# Designing an antibody against a glucose transport protein

The target is the PTS system glucose-specific EIICBA component from Actinomycetes, possibly a single domain of it: MSKVDQILAGLGGPGNIVEVEGCITRLRVEVKDPQQVDQPALKSAGAHGVVMAGNAVQVVVGPTADALAEDINDLL

The starting antibody Fv, numbered sequentially along each chain, is: VH: QVQLVQSGAEVRKPGASVKVSCKASGDSFSLSYISWVRQAPGQGLEWMGGIIVIFGFTNYAQAFQGRVTITANESTSTAYMELSSLRSEDTAIYYCAREDLFGYGLHYWGAGTLVTVSS VL: DIQMTQSPSTLSASIGDRVTITCRASEGISNNTAWYQQKPGKAPKLLIYKYNNLNSGAPSRFSGSGSGTDFTLTISSLQPDDFATYYCQQDSHDQLTFGGGTKLEIK

Here is the predicted structure of the unmutated complex.
């Protein structure tokens, strides 16, 4: 299972994602249902940290953030 | 209301190091991205690096990799930037600036710290 | 690294003029661009975030536009308080990158 697939699953799957964009070393994500976000799964996928405020999710992934965001958006 | 209070002006000789502090007032310091931006006399803004405070996660501009260290202390709401192996070209005003992790843009800036490197 | 080329580097204009400043990235970047105003001896001040959102407290005569590699700051009717240096900024590709600045001067 690819890192992209693991991050998508941890965010509740493609159907749970409204928006994803890269920001330096983190993914800025808007989700439909924050209850579907699995923070332990995101950390197991290699996230350095996860923080949430309502439907907004920040996933710290390091210098590959823009590439990951691009790959995620290709699967939406 | 958020304010960023920076440490005072510094004078150093080439080859030395300098450490500038940036104390935040207000809430939510942990949910901040703190950037360090310098401006040499008559020049533009140059980003040096930043830190996601809650995770202690840093990233640095390529030009400063290996010379800059950025840290934060959540208990004192203070960020630090240390620049080593100083050269005369490092003479500049050093700003700290803060972006809320769930916001966009560097909304809060310190007043700057003048660092002068002279032999 | 992403290069942000700001043009013009210096702009002379009169009060009441419509002013346009452009910023071009060397590669495609996201719309997470920002514009800052800086006056001599002062820290920069955020005007525009996420390419076209006016920061609270910034005058409504400022607006932003653009996409891809090209972003623009517009001042609809120049006021005396607007004579300053303006910087664009991007945050794609693991870097915060500022443009070189545009000094806006009285004609």
């Amino acid at each position: 299972m690819s890192k992209v697939d693991q991050i998508l699953a941890g965010l509740g799957g493609p159907g749970n994602i409204v928006e994803v964009e890269g920001c330096i070393t983190r993914l800025r994500v808007e989700v439909k249902d924050p209850q579907q976000v699995d923070q332990p799964a995101l950390k197991s996928a290699g996230a350095h940290g996860v923080v949430m405020a309502g439907n907004a999710v920040q996933v710290v992934v390091g210098p590959t953030a823009d590439a990951l965001a691009e790959d995620i958006n290709d699967l939406l | 209301q958020v304010q960023l209070v920076q440490s005072g002006a510094e004078v150093r000789k080439p080859g030395a190091s300098v450490k500038v502090s940036c104390k935040a007032s207000g809430d939510s310091f942990s949910l901040s991205y703190i950037s360090w931006v310098r401006q040499a006399p008559g020049q533009g803004l140059e980003w040096m690096g930043g830190i996601i405070v809650i995770f202690g996660f840093t990233n640095y501009a390529q030009a400063f990799q290996g010379r800059v260290t950025i840290t934060a202390n959540e208990s004192t709401s203070t960020a630090y930037m240390e620049l080593s192996s100083l050269r005369s070209e490092d003479t500049a005003i050093y700003y700290c600036a803060r972006e809320d992790l769930f916001g966009y843009g560097l909304h809060y800036w310190g007043a700057g710290t003048l660092v002068t490197v002279s032999s | 690294d992403i290069q942000m080329t700001q043009s013009p580097s210096t702009l002379s204009a009169s009060i009441g003029d419509r002013v346009t400043i452009t910023c071009r990235a060397s590669e495609g970047i996201s719309n997470n661009t920002a514009w800052y105003q800086q006056k001599p001896g002062k820290a920069p001040k955020l005007l525009i975030y996420k390419y076209n959102n006016l920061n609270s407290g910034a005058p409504s005569r400022f607006s932003g536009s653009g996409s891809g590699t090209d972003f623009t700051l517009t001042i609809s009717s120049l006021q005396p308080d607007d004579f300053a240096t303006y910087y664009c900024q991007q945050d794609s590709h693991d870097q915060l990158t500022f443009g070189g600045g545009t000094k806006l001067e009285i004609k």

Every structure and effect on binding described here comes from computation, not experiment.

## CDR-H3 and the light-chain loops

Q: VH Tyr104 hydrogen-bonds to the target's Glu21 and rests on Arg28, while VL Lys50 forms a salt bridge with Glu19. What happens with threonine in place of Tyr104 and serine in place of Lys50?

A: Predicted binding is weaker. Threonine only grazes Arg28, and serine finds no steady partner. Both seem too short to reach the glutamates.

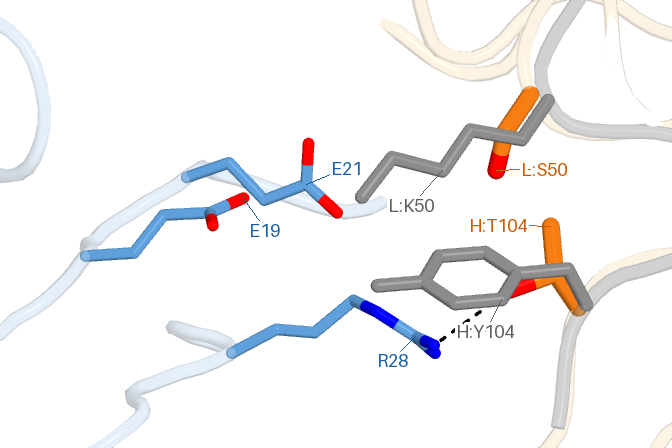
Threonine at VH 104 and serine at VL 50 near target Glu19, Glu21 and Arg28, with old side chains gray, new ones orange and target residues blue. In every panel, a dashed line is a polar contact in that particular model; the text goes by what most predictions agree on, which may be fewer bonds.

Q: VL Asn32 brushes the target's Glu21, and VL Asp94 lies against Pro63. How does lysine in place of Asn32 fare alongside leucine in place of Asp94?

A: This candidate is expected to be a much weaker binder. Lysine bonds to Asp66 and the Gly22 backbone, and leucine touches Ile24 and Pro63. However, VH Phe55 loses target Gly49 and Val50, so local gains may cost fit elsewhere.

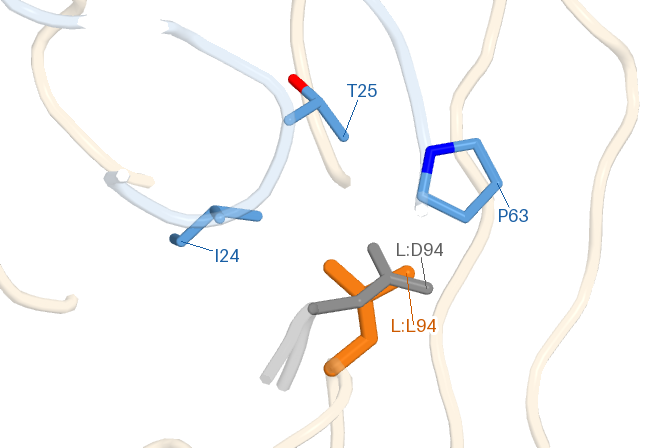
Leucine at VL 94 beside target Ile24, Thr25 and Pro63.

## Around CDR-H2

Q: VH Phe55 covers the target's Gly49, Val50 and Val60, and VH Phe102 covers Val51, Met52, Ala53, Ala56 and Gln58. What about serine in place of Phe55 and glutamine in place of Phe102?

A: The pair is computed to be unfavorable. The binder shifts, serine hydrogen-bonds to His48, and glutamine hardly meets the target. Polar groups probably compensate poorly for lost nonpolar packing.

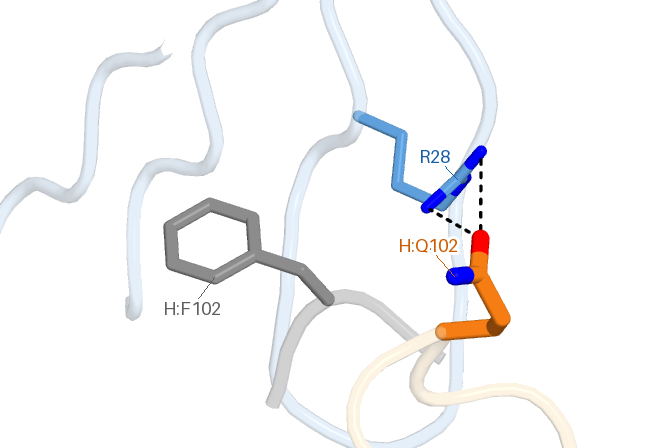
Glutamine at VH 102 near target Arg28, with the old binder overlaid on the new pose.

Q: VH Asn59 sits against the target's Thr25, and VL Ser92 skims Asp66. What follows from serine in place of Asn59 and tyrosine in place of Ser92?

A: These swaps are predicted to be deleterious. Neither new residue makes much contact, and VL Asp91 loses its backbone hydrogen bond to target Ile24. That loss, or uncovering Thr25, may be responsible.

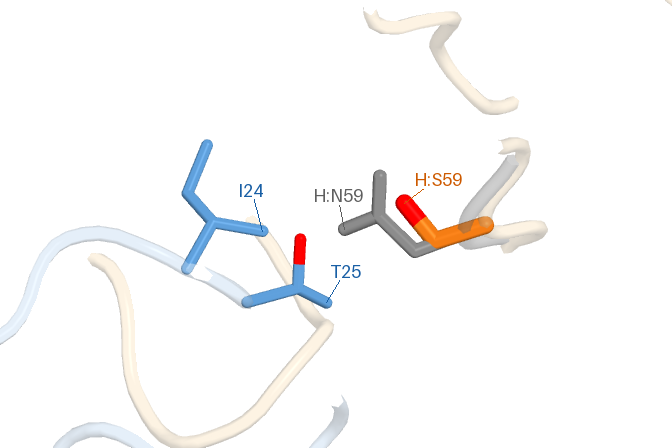
Serine at VH 59 near target Ile24 and Thr25.

Q: VH Phe57 contacts the target's Thr25, His48, Val60 and Gly62, while VL Asp91 touches Ile24 and bonds to its backbone. How about asparagine in place of Phe57 and tyrosine in place of Asp91?

A: Predicted binding is far weaker. No reliable binding arrangement emerges, so contacts cannot explain the result.

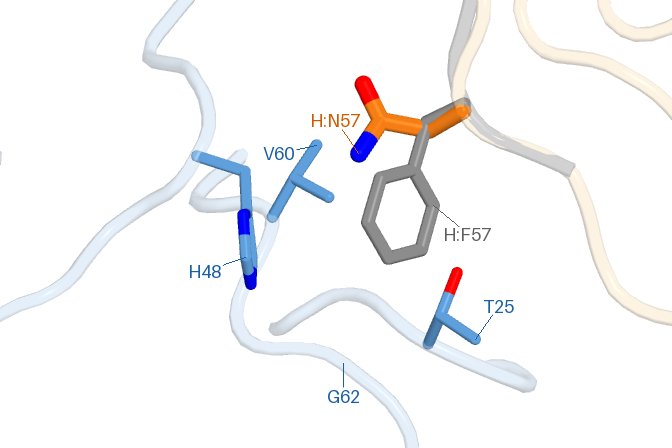
Asparagine at VH 57, overlaid on the earlier pose, with target Thr25, His48, Val60 and Gly62.

Q: VH Leu101 rests on the target's Arg26, and its backbone bonds to Arg28 and Gln58. What does tryptophan in place of Leu101 do, together with leucine in place of VH Phe57, which spans Thr25, His48, Val60 and Gly62?

A: The combination is predicted to be severely damaging, and the model cannot place the binder with confidence. Crowding at 101 or underfilling at 57 is plausible but unconfirmed.

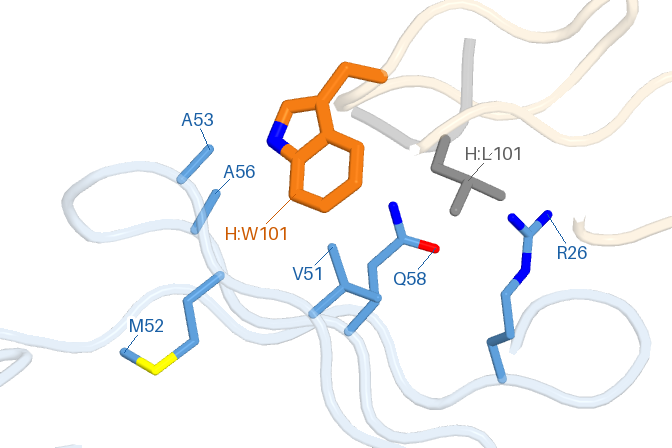
Tryptophan at VH 101 with target Arg26, Val51 and Gln58.

Q: VH Phe55 lies over the target's Gly49, Val50 and Val60, and the backbone of VH Gly103 bonds to Arg28. What comes of isoleucine in place of Phe55 and glutamate in place of Gly103?

A: The pair is computed to be favorable and becomes the working design. Isoleucine retains Gly49 and Val60, glutamate keeps the backbone bond, and VL His93 gains a backbone bond to target Ile24. Negative charge may suit the nearby arginine, although glutamate forms no salt bridge and neither swap is tested alone.

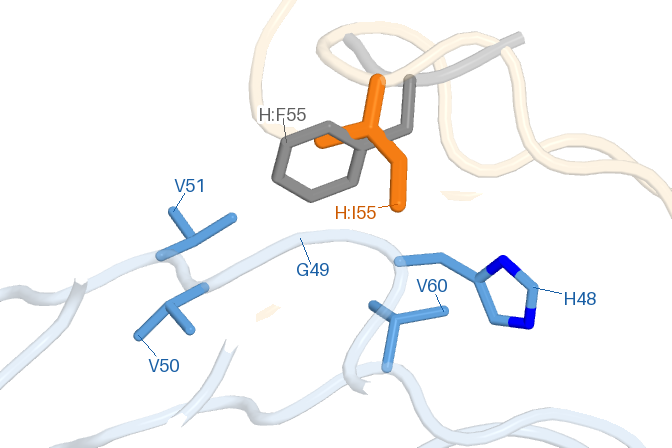
Isoleucine at VH 55 near target Gly49, Val50 and Val60.

Q: VH Tyr33 leans on the target's Ile24, and VH Phe57 still spans Thr25, His48, Val60 and Gly62. How do isoleucine in place of Tyr33 and leucine in place of Phe57 perform?

A: This candidate is expected to be a far weaker binder, with no dependable pose. Both swaps stay hydrophobic, which suggests that ring size or shape matters at one site or both.

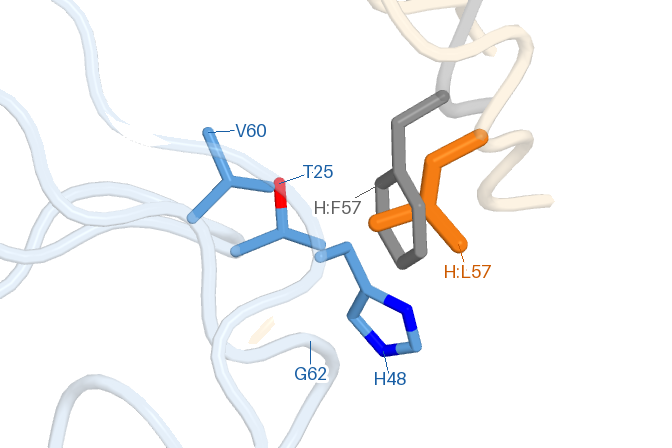
Leucine at VH 57 with target Thr25, His48, Val60 and Gly62.

## CDR-L3 and the middle of CDR-H3

Q: VL Asp91 touches the target's Cys23 and Ile24, bonding to the latter's backbone, and VL Asp94 meets Pro63. What about glutamate in place of Asp91 and alanine in place of Asp94?

A: These swaps are predicted to be beneficial, and both enter the working design. Their contacts persist while others rearrange: VL Lys50 pairs with target Glu21, and a backbone bond from VH Leu101 to target Arg26 appears as VH Glu99 loses its salt bridge there. Alanine may suit nonpolar Pro63 better than a charge does.

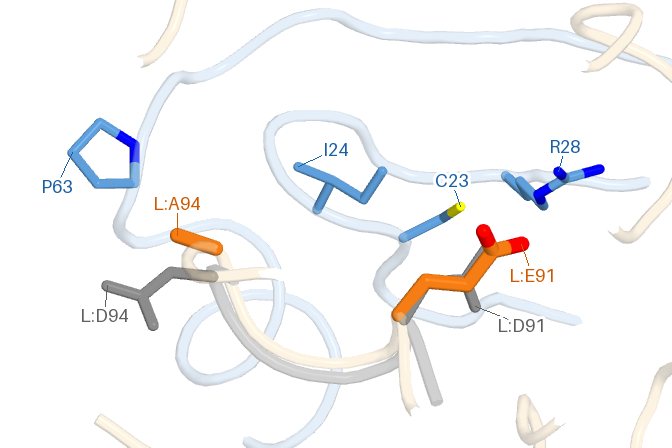
Glutamate at VL 91 and alanine at VL 94 near target Cys23, Ile24 and Pro63.

Q: VH Leu101 now touches the target's Arg26 and Val51, with backbone bonds to Arg26, Arg28 and Gln58. What if aspartate in place of Leu101 accompanies leucine in place of VH Phe57, over Thr25, His48, Val60 and Gly62?

A: Predicted binding is much weaker. Aspartate forms a salt bridge with Arg26, but the binder moves, leucine ends up against Pro63, and VH Ile55 loses its packing. The charge pair apparently cannot offset the displaced CDR-H2.

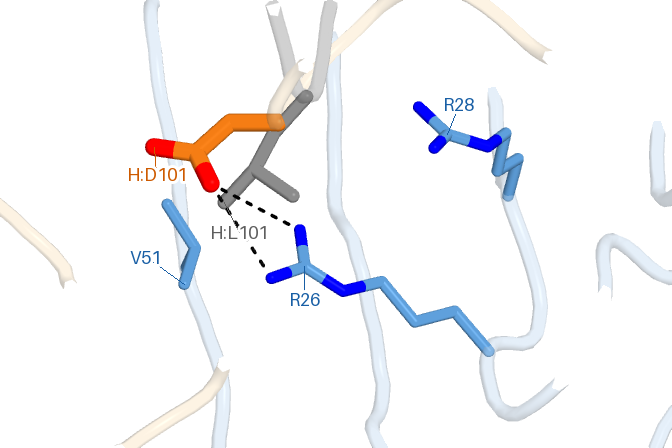
Aspartate at VH 101 near target Arg26, Arg28 and Val51.

Q: VH Phe102 covers the target's patch around Val51, and VL Asn32 brushes Glu21, Gly22 and Cys23. What results from lysine in place of Phe102 and phenylalanine in place of Asn32?

A: The pair is computed to be strongly unfavorable. The new ring rests on Glu21, but lysine leaves the patch and only skims Arg28. A positive charge probably fits poorly between nonpolar residues and an arginine.

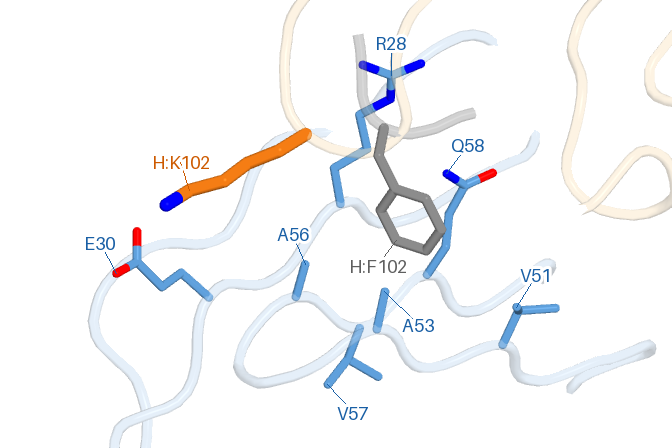
Lysine at VH 102 near target Arg28, Val51, Ala53 and Gln58.

Q: What about valine in place of VH Phe102, on that same patch, and phenylalanine in place of VL Glu91, which holds the target's Cys23 and Ile24?

A: These swaps are predicted to be highly damaging. Valine reaches only Ala53 and Ala56, while phenylalanine keeps Cys23 but loses Ile24 and its backbone bond. Valine is likely too small, and the ring may be too bulky.

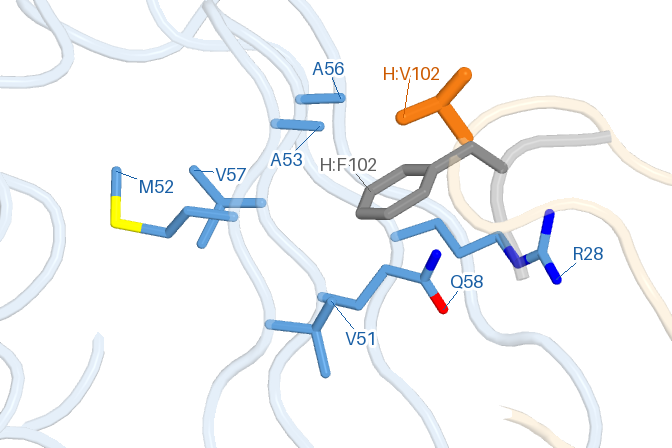
Valine at VH 102 near target Val51, Ala53, Ala56 and Gln58.

## The CDR1 loops and their neighbors

Q: VH Ile55 touches the target's His48, Gly49 and Val60, while VL Asn32 barely reaches Glu21, Gly22 and Cys23. How do phenylalanine in place of Ile55 and leucine in place of Asn32 fare?

A: Predicted binding is stronger, and this becomes the working design. Phenylalanine recovers Val50, and leucine settles against Glu21 and Cys23, probably filling a loose spot. The reversal also hints that glutamate at VH 103 drove the earlier gain.

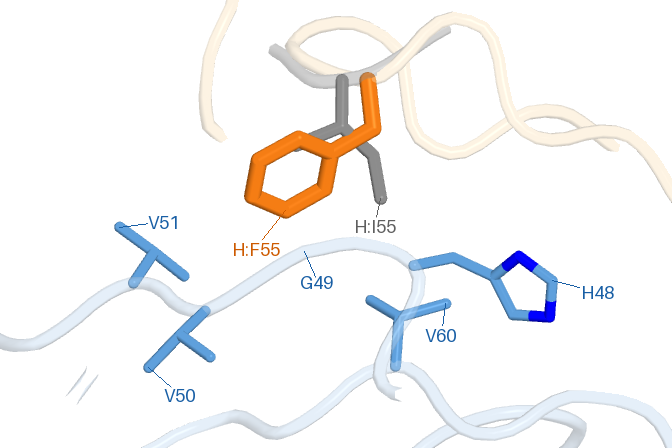
Phenylalanine at VH 55 near target Gly49, Val50 and Val60.

Q: VH Leu31 grazes the target's Val51, part of the patch under VH Phe102. What happens with arginine in place of Leu31 and asparagine in place of Phe102?

A: This candidate is expected to be a weaker binder. Arginine remains peripheral, and asparagine only brushes Arg28, Ala53 and Gln58. Lost coverage of the patch is the likely cost.

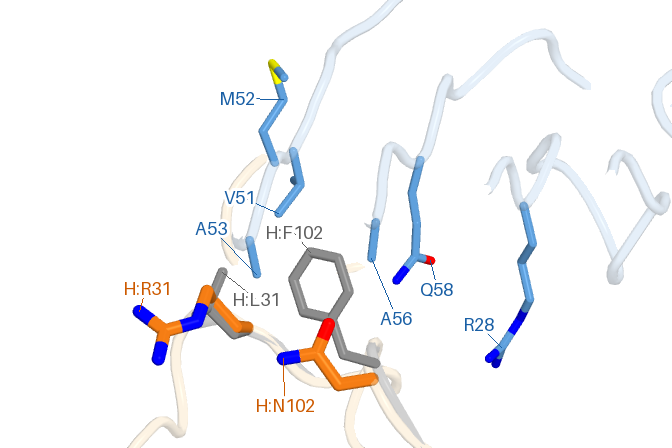
Asparagine at VH 102 and arginine at VH 31 near target Val51, Ala53 and Gln58.

Q: What about tyrosine in place of VH Leu31, near the target's Val51, and serine in place of VH Tyr104, which engages Glu21 and Arg28?

A: The pair is predicted to be deleterious. The new tyrosine adds little contact. Serine hydrogen-bonds to Arg28 but loses Glu21, and VH Leu101 loses its backbone bond to Arg28. Position 104 seems to need tyrosine's reach.

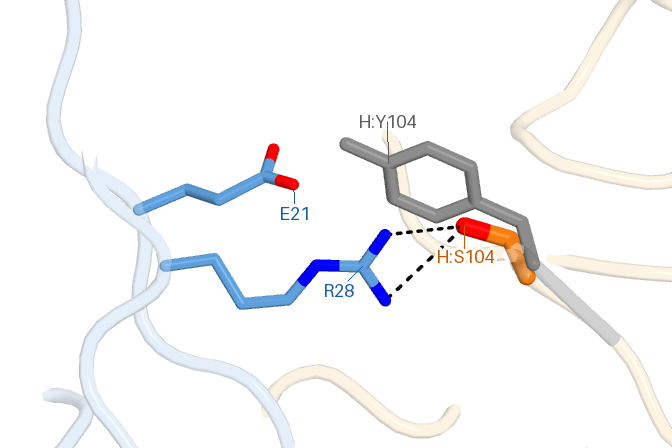
Serine at VH 104 near target Glu21 and Arg28.

## The whole interface

The best design carries glutamate at VH 103, leucine at VL 32, glutamate at VL 91 and alanine at VL 94. Its interface is modelled confidently, and its predicted binding is far stronger than at the start.

Its sequence is: VH: QVQLVQSGAEVRKPGASVKVSCKASGDSFSLSYISWVRQAPGQGLEWMGGIIVIFGFTNYAQAFQGRVTITANESTSTAYMELSSLRSEDTAIYYCAREDLFEYGLHYWGAGTLVTVSS VL: DIQMTQSPSTLSASIGDRVTITCRASEGISNLTAWYQQKPGKAPKLLIYKYNNLNSGAPSRFSGSGSGTDFTLTISSLQPDDFATYYCQQESHAQLTFGGGTKLEIK

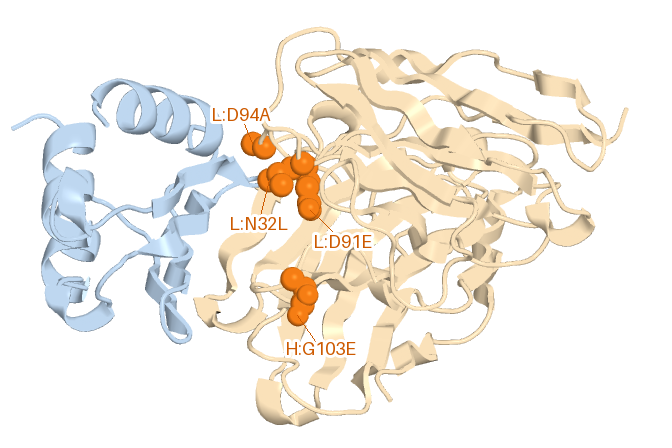
The final complex, with the target pale blue, the binder pale orange and changed side chains as orange spheres.

Although swaps always come in pairs, the predictions favor a consistent pattern. Keep phenylalanine at VH 57 over the target's Thr25, His48, Val60 and Gly62, and at VH 102 over the Val51 patch. VH 55 suits a sizeable hydrophobe. Leucine at VH 101 and glutamate at VH 103 present backbone partners to target Arg28, while tyrosine at VH 104 and lysine at VL 50 reach the target's glutamates. Along the target's Glu21 to Ile24, the predictions favor leucine at VL 32 and glutamate at VL 91, with alanine at VL 94 against Pro63.

They argue against shrinking the VH rings at 57, 102 and 104, placing aromatics at VL 91, or trading broad packing for an isolated hydrogen bond or salt bridge.